The target is a DUF3168 domain-containing protein from the bacterium Solimonas fluminis, and the binder is a 63-residue miniprotein.

Target sequence: MAPARDGADPAGAACGLGRFAKEDHREGGEEEVKDQLYTILSTASGVEALVSDRIYALVIPQRAWKDQQVQPCIVSSQTSLEENVSYCGATGLARTRFQIDAYAVEYEAAGEVAAAIKAALRDYRGLVGGVLIKHAALESEFDLTDPEPGLFRVQQTWAFWHTTE

Starting binder sequence: GHYRIVIDPASRTFRLPDGRILTATVDERDLSSRLGNHSQLVPATDEDGDEILLLVPYRVEDQ

In silico complex, binder last:
Amino acid sequence: MAPARDGADPAGAACGLGRFAKEDHREGGEEEVKDQLYTILSTASGVEALVSDRIYALVIPQRAWKDQQVQPCIVSSQTSLEENVSYCGATGLARTRFQIDAYAVEYEAAGEVAAAIKAALRDYRGLVGGVLIKHAALESEFDLTDPEPGLFRVQQTWAFWHTTE
Amino acid sequence: GHYRIVIDPASRTFRLPDGRILTATVDERDLSSRLGNHSQLVPATDEDGDEILLLVPYRVEDQ
């Protein structure tokens, strides 16, 4: 039977109002996109081989240290979200940008992690945690040769086009 | 969305977008130097006292 429909039926004038009125707890949550990125990177064998599970949001936690050295790791930060709306139906894609950094105490190791990230994301298209990712593009990559504090970093900026809601 | 780290230089604290509060373990002068010299890693402690290397997002904007 037509369930309360998923609310998508108000493609007309009511398409935004009903959905807004029914939102309850995740209005500011963009954690789904962060969760999707973690899932993609953590399940890519080339990434796992280099950083194990050391894929973090925002900070490098204490558990990344071994023998007083940060182990090779990935840190991500969402930097923007841009939404597209095509008609009164909210079926347009969103574009979410992340800064994704590869860290290691050795120069070549940081580069290897960065290459593994590119291999995992460049070809990615799929449904992850209820979000369909249509396209991922590397927008910039910088190889920082004067690292502080004693870590080498390859900084990447990625854009993801994905469904909303 | 809201993805900004909020920095309070006087208390040397950072509020992360996920609600965590971190305190830098370096003094104010060193903190200012790290933030101003393209260093994005700041030694800090979380609310439980555990050591964290805080990555302050550095955007490489079109130059």

Structures and outcomes alike are computed, not measured: each change in binding is a structure prediction model's judgement of that variant's interface.

The first round makes three mutations in the binder's fifth strand: leucine in place of Glu51, arginine in place of Pro57 and histidine in place of Tyr58. The model has no settled placement for the starting design on the target, so there are no trustworthy contacts to list for the old residues. Binding with this trio is predicted to worsen, and the starting design remains the working design. The variant has no settled placement either. Together the mutations remove a negative charge and add a positive one, but without a reliable interface the contacts cannot say why that matters.

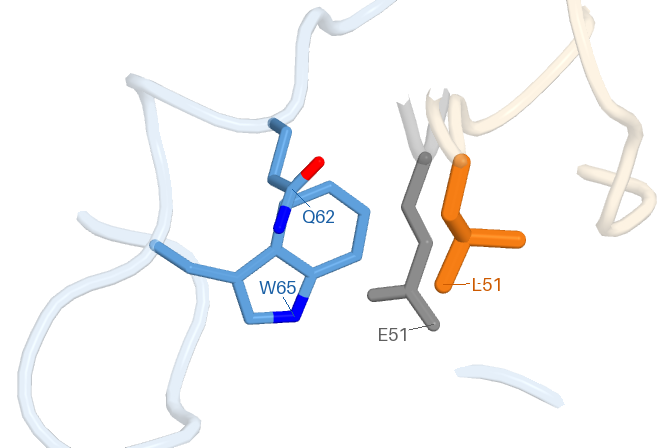
Leucine in place of the binder's Glu51, near the target's Gln62 and Trp65, with the old side chain in gray, the new one in orange and target residues in blue. These views use one predicted model apiece and draw its polar contacts as dashes; a bond that most other predictions lack is treated as absent in the text.

The next round puts alanine in place of Ile52, also in the fifth strand. Ile52 is a bulky, greasy residue, and its contacts in the starting design are as uncertain as the others. For the alanine variant, the interface with the target is predicted to bind far better, so alanine is carried forward in the working design. The binder now has a confident placement, with Ala52 lightly touching the target's Val59, Ile60 and Pro61. A smaller side chain may let the strand sit more comfortably against this loop, though such light contacts do not explain the full size of the gain.

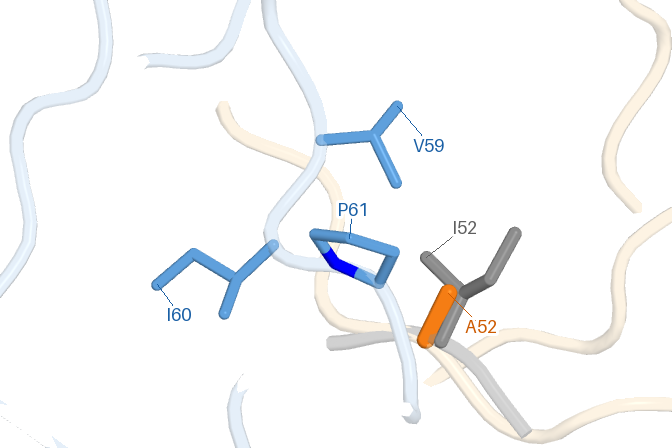
Alanine in place of the binder's Ile52, near the target's Val59, Ile60 and Pro61.

Now three mutations arrive together: methionine in place of Gln40, tyrosine in place of Leu55 and glycine in place of Arg59. In the fourth strand, Gln40 lightly touches the target's Asp146, Pro147 and Arg153. In the fifth, Leu55 pairs backbone to backbone with the target's Leu58 and rests against Leu58 and Val75, while Arg59 has no steady contact. Under this trio, binding to the target is predicted to be far worse, and the working design stays as it was. Yet Tyr55 keeps the backbone pairing, touches more of the target and hydrogen-bonds to Gln99 and Asp101. Met40 loses only Pro147, and the binder's Asp50 lets go of the target's Gln62. These contacts do not explain so large a drop, and the three mutations cannot be separated.

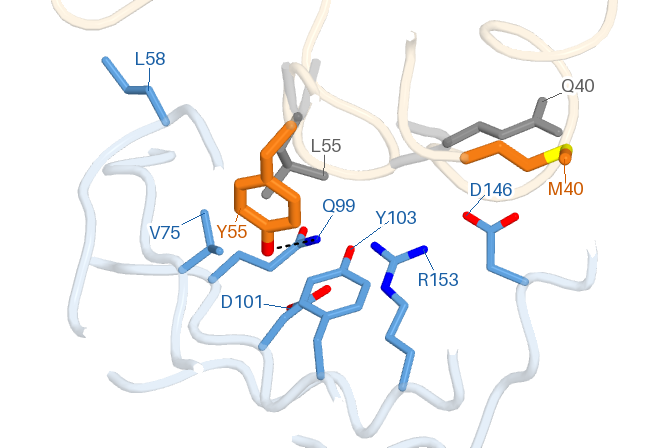
Tyrosine in place of the binder's Leu55 and methionine in place of Gln40, with the target's Leu58, Val75, Gln99, Asp101, Tyr103, Asp146 and Arg153.

Arginine in place of Pro57 is now tried alone. Pro57 lies near the end of the fifth strand, against the target's Ser77. The arginine variant's engagement with the target likely fades, and by a large margin, so proline stays. Arg57 does hydrogen-bond to Ser77, and elsewhere the binder's Leu41 gains contact with the target's Pro149 and Pro43 with Glu148. In exchange, the binder's Tyr3 loses its contacts with the target's Gln78, Thr79 and Ser80. The contacts show a trade, but not why it should cost so much.

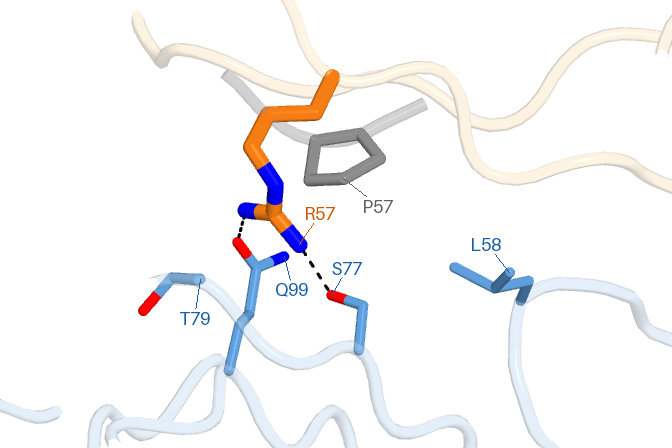
Arginine in place of the binder's Pro57, near the target's Leu58, Ser77, Thr79 and Gln99.

The following round spreads three mutations over three strands: phenylalanine in place of Tyr3, isoleucine in place of Arg20 and serine in place of Leu41. Tyr3 rests on the target's Gln78, Thr79 and Ser80. The side chain of Arg20 hydrogen-bonds to the backbone of the target's Ala57. Leu41 nestles against Ile60, Tyr103 and Asp146, and its own backbone hydrogen-bonds to Asp146. In this model, the trio appears to leave the binder far worse at binding the target, and it is set aside. The confident placement is gone, so there are no new contacts to compare. Serine is small and polar, and probably a poor substitute for leucine beside Ile60 and Tyr103, but the other two mutations may share the blame.

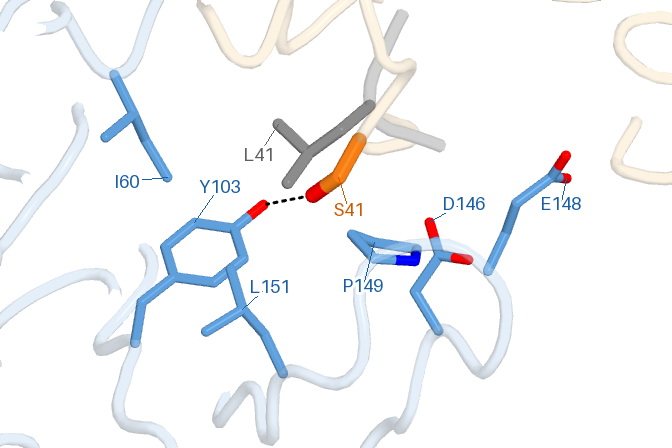
Serine in place of the binder's Leu41, with the target's Ile60, Tyr103, Asp146, Glu148, Pro149 and Leu151.

Next comes asparagine in place of Asp30, a loop residue with no steady contact with the target. The mutation removes a negative charge and keeps a similar size. For the asparagine variant, predicted affinity for the target relative to the working design falls sharply, and Asp30 is kept. Asn30 makes no steady contact either, so the contacts offer no explanation.

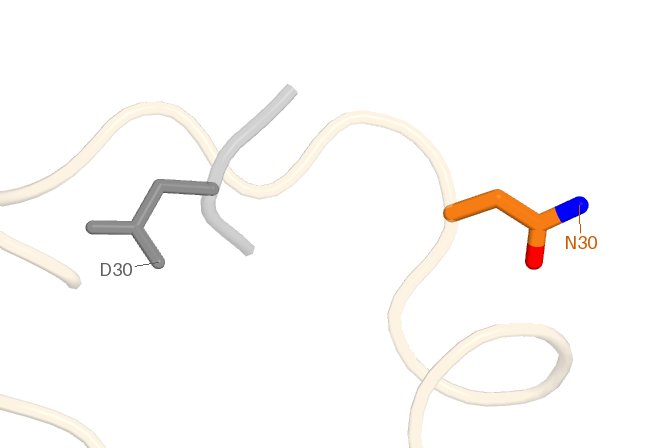
Asparagine in place of the binder's Asp30, with the old binder laid onto the new pose and no target residue close enough to draw.

Histidine in place of Phe14 follows. Phe14 belongs to the second strand and has no steady contact with the target. Binding with histidine here is predicted to worsen, and the working design keeps Phe14. The pose shifts: His14 now lies against the target's Leu58 and Val59, and the binder's Pro43 meets Glu148, while Tyr3 loses Gln78, Thr79 and Ser80. New contacts at the mutated position evidently do not guarantee a better interface, and these do not reveal what goes wrong.

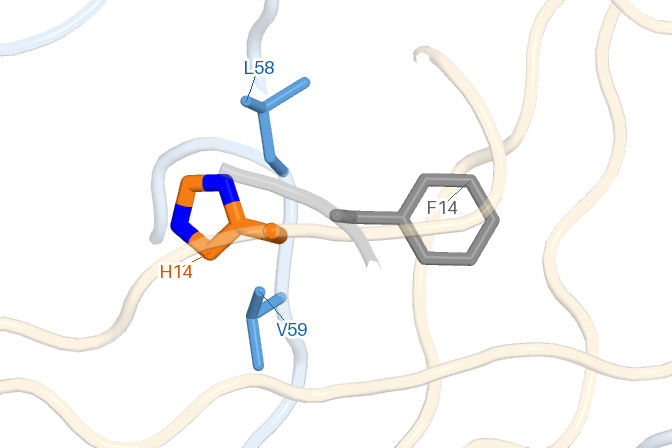
Histidine in place of the binder's Phe14, near the target's Leu58 and Val59.

Another second-strand mutation puts valine in place of Leu16, whose side chain rests against the target's Leu58. For the valine variant, the interface with the target is predicted to bind far worse, so leucine stays. The model no longer places the binder with confidence. Valine is just as greasy but shorter, and perhaps it fills the space beside Leu58 less well.

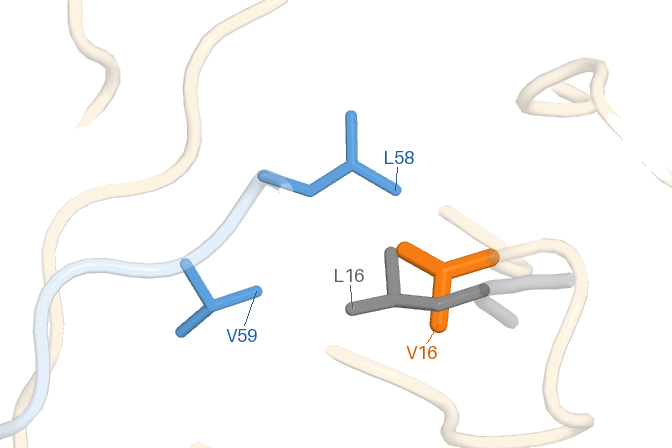
Valine in place of the binder's Leu16, near the target's Leu58 and Val59.

Phenylalanine in place of Leu53 tests the middle of the fifth strand. Leu53 pairs backbone to backbone with the target's Ile60, and its side chain meets Ile60, Trp65 and Pro149. Under phenylalanine, binding to the target is predicted to be worse, and Leu53 remains. The backbone pairing survives, as do the contacts with Trp65 and Pro149, but the side chain no longer rests on Ile60. The pose shifts too: the binder's His38 gains contacts with Phe142, Leu144 and the backbone-bonded Arg153, while Arg20 loses its hydrogen bond to Ala57 and Asp50 its contact with Gln62. The larger aromatic ring may simply be harder to accommodate.

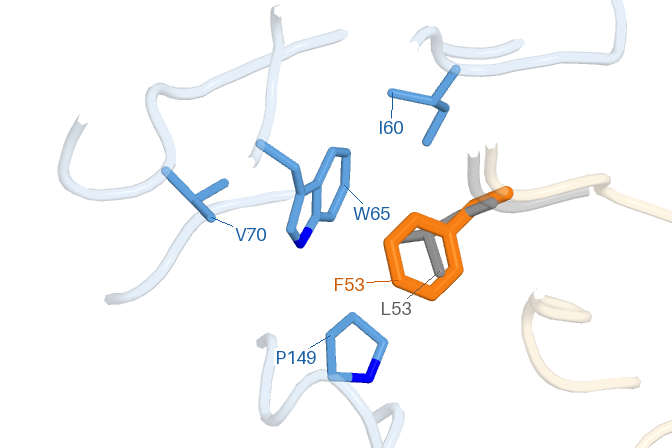
Phenylalanine in place of the binder's Leu53, with the target's Ile60, Trp65, Val70 and Pro149.

Position 57 returns with serine in place of Pro57, which still sits against the target's Ser77. The serine variant's engagement with the target likely fades, again by a large margin, and proline is retained. Ser57 only grazes Ser77. The pose shifts, with the binder's Leu41 reaching Pro149 and Tyr3 leaving Gln78, Thr79 and Ser80. Serine's smaller side chain probably gives up some local contact, though that alone seems too little to account for the result.

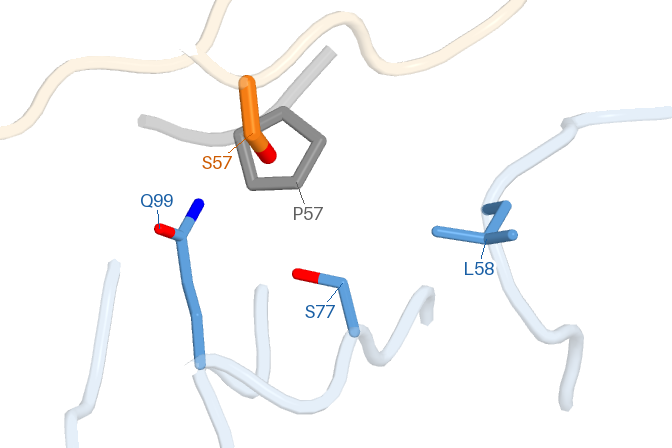
Serine in place of the binder's Pro57, near the target's Leu58, Ser77 and Gln99.

The same proline is next exchanged for a large aromatic residue: phenylalanine in place of Pro57, again starting from the contact with the target's Ser77. In this model, phenylalanine appears to leave the binder far worse at binding the target, and the working design is unchanged. No reliable placement remains, so no new contacts can be read. A bulky, greasy ring may sit poorly beside polar Ser77.

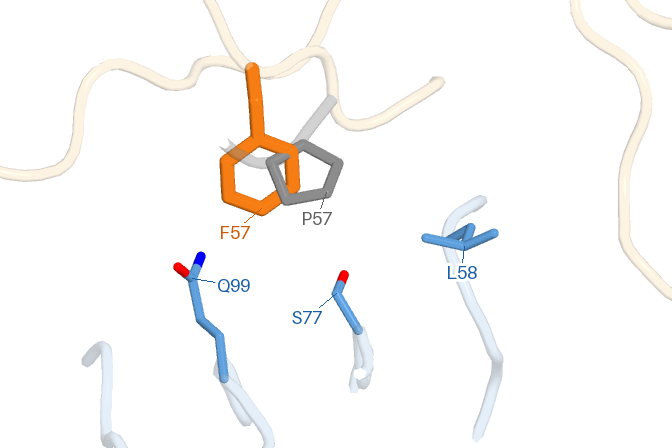
Phenylalanine in place of the binder's Pro57, near the target's Leu58, Ser77 and Gln99.

Three familiar mutations now come together: histidine in place of Phe14, asparagine in place of Asp30 and arginine in place of Pro57. In the working design, Phe14 and Asp30 have no steady contact with the target, and Pro57 rests on Ser77. For the triple variant, predicted affinity for the target relative to the working design rises sharply, and all three mutations are carried forward alongside Ala52. In a shifted pose, His14 lies against the target's Val59, Asn30 hydrogen-bonds to Glu148 and rests against it, and Arg57 hydrogen-bonds to Ser77 and Gln99. The binder's Pro43 reaches Trp65 and Glu148, and its Glu51 meets Lys66, while Tyr3 again loses its three contacts. Each mutation alone was predicted to hurt, so the gain belongs to the combination. One plausible contribution is that neutral asparagine can approach negative Glu148 without the repulsion aspartate would bring.

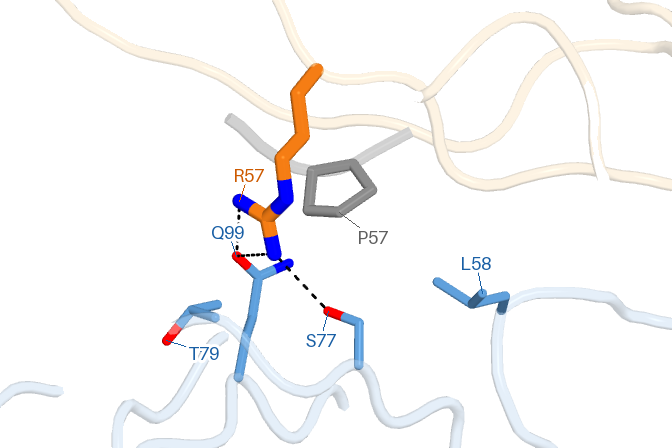
Arginine in place of the binder's Pro57, in the triple variant, near the target's Leu58, Ser77, Thr79 and Gln99.

On this new working design, glutamine replaces Asn30, phenylalanine replaces Val42 and isoleucine replaces Leu55. Asn30 has its hydrogen bond and close contact with the target's Glu148, which Val42 only brushes. Leu55 pairs with the backbone of Leu58 and touches its side chain. Binding with these three mutations is predicted to worsen greatly, and none is kept. Ile55 preserves the old contacts and Phe42 rests more firmly on Glu148, but Gln30 touches Glu148 without the hydrogen bond. Elsewhere, the binder's Leu41 gains Pro149, while Ser39 loses its hydrogen bond to Gln155, Pro43 its contact with Trp65 and Glu51 its contact with Lys66. The binder's Asp27 also comes near Glu148, where two negative charges probably repel, though no one mutation can be blamed.

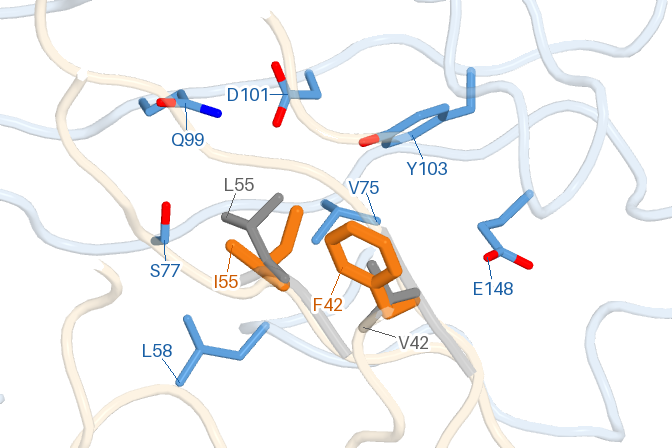
Isoleucine in place of the binder's Leu55 and phenylalanine in place of Val42, with the target's Leu58, Val75, Ser77, Gln99, Asp101, Tyr103 and Glu148.

Attention returns to the fourth strand, with tryptophan in place of Leu41. Leu41 rests against the target's Ile60 and Tyr103, and its backbone hydrogen-bonds to Asp146. For the tryptophan variant, the interface with the target is predicted to bind far worse, so leucine stays. The confident placement disappears. Tryptophan is greasy too, but much larger, and it may not fit in the space leucine occupies.

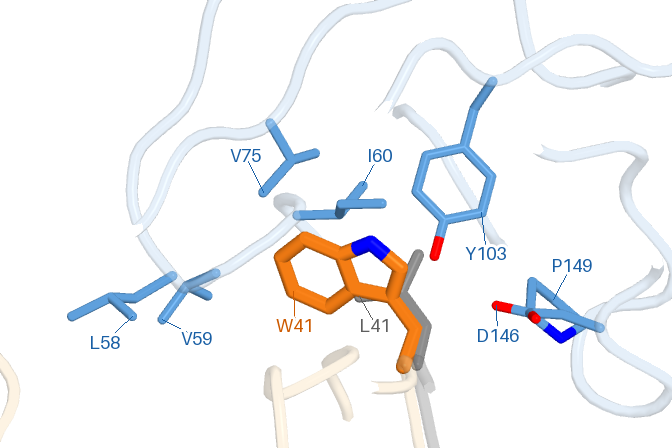
Tryptophan in place of the binder's Leu41, with the target's Leu58, Val59, Ile60, Val75, Tyr103, Asp146 and Pro149.

A gentler mutation at the same position puts isoleucine in place of Leu41, with the same starting contacts to the target's Ile60, Tyr103 and Asp146. Under isoleucine, binding to the target is predicted to be worse, and Leu41 is kept. Ile41 retains all those contacts, including the backbone hydrogen bond, and its side chain also touches Asp146. The two residues match in size and greasiness, so the contacts do not explain the loss; a difference in side-chain shape may matter.

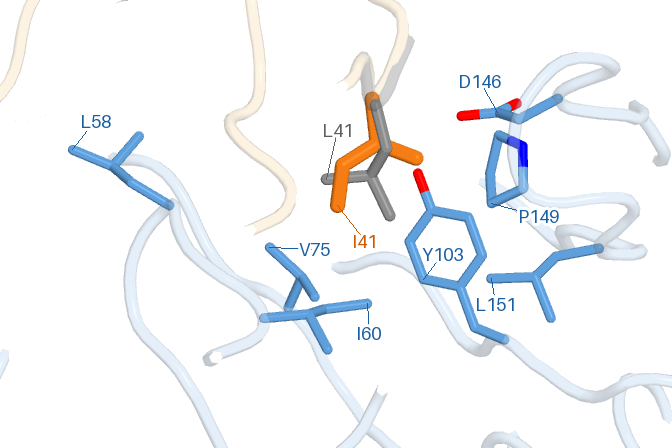
Isoleucine in place of the binder's Leu41, with the target's Leu58, Ile60, Val75, Tyr103, Asp146, Pro149 and Leu151.

Another trio puts alanine in place of Asn30, aspartate in place of Ser39 and lysine in place of Pro43. Asn30 hydrogen-bonds to the target's Glu148. Ser39 hydrogen-bonds to Gln99, Arg153 and Gln155, with a further backbone bond to Arg153. Pro43 rests on Trp65 and Glu148. The triple variant's engagement with the target likely fades, and by a large margin, so the working design stands. Ala30 merely grazes Pro147, and Lys43 only lightly meets Glu148. Asp39 gains a salt bridge with Arg153 and keeps Gln99, but loses Gln155 and brings its negative charge close to Asp101, a likely source of repulsion. The binder's Glu51 also loses its salt bridge with Lys66, and Ala52 its contact with Pro61. The shares of the three mutations remain unknown.

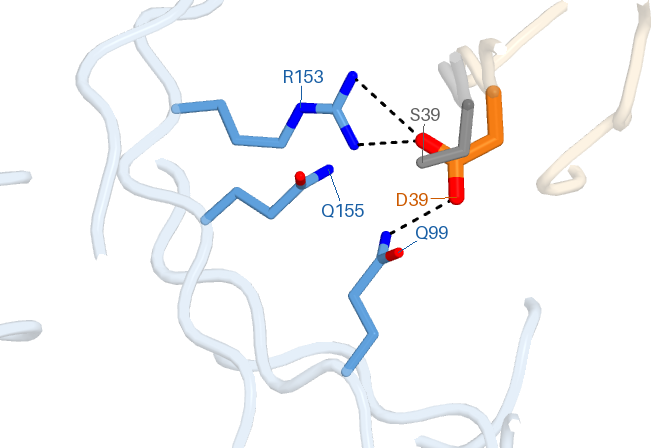
Aspartate in place of the binder's Ser39, near the target's Gln99, Arg153 and Gln155.

The best design overall is therefore the working design with His14, Asn30, Ala52 and Arg57, predicted to bind far better than the starting one.

Final binder sequence: GHYRIVIDPASRTHRLPDGRILTATVDERNLSSRLGNHSQLVPATDEDGDEALLLVRYRVEDQ

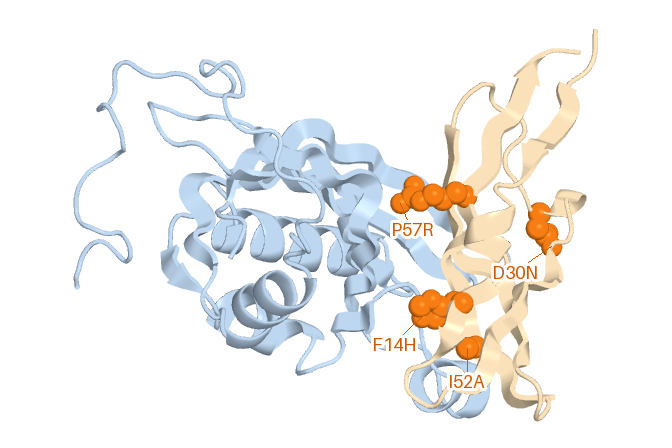
The whole final complex, with the target in pale blue, the binder in pale orange and the side chains that differ from the start as orange spheres.

What does this target want from a binder? The predictions favor a fifth strand that pairs with the target's Leu58 and Ile60, through the backbones of Leu55 and Leu53. Leucine is favored at 53 over phenylalanine, and at 41 over isoleucine or tryptophan, beside the greasy and aromatic surface of Ile60, Trp65 and Tyr103. Leucine also looks preferable at 55, but its replacements were tried only in company. At 52, small alanine is strongly favored over isoleucine.

Around that greasy center, polarity and charge need matching. Glu51 suits the target's Lys66, and uncharged Ser39 suits the mixed group of Gln99, Arg153 and Gln155. Near Glu148, Asn30 looks well placed, while extra negative charge there or beside Asp101 is best avoided. Tests of other residues at 30 and 39 in this setting came with additional mutations, so those preferences are tentative.

Positions 14, 30 and 57 carry the subtlest lesson. Histidine, asparagine and arginine are each disfavored alone but strongly favored together, so a mutation's value depends on its surroundings. The predictions favor keeping that set intact, preserving the leucines, and not judging a mutation only by how many contacts it adds.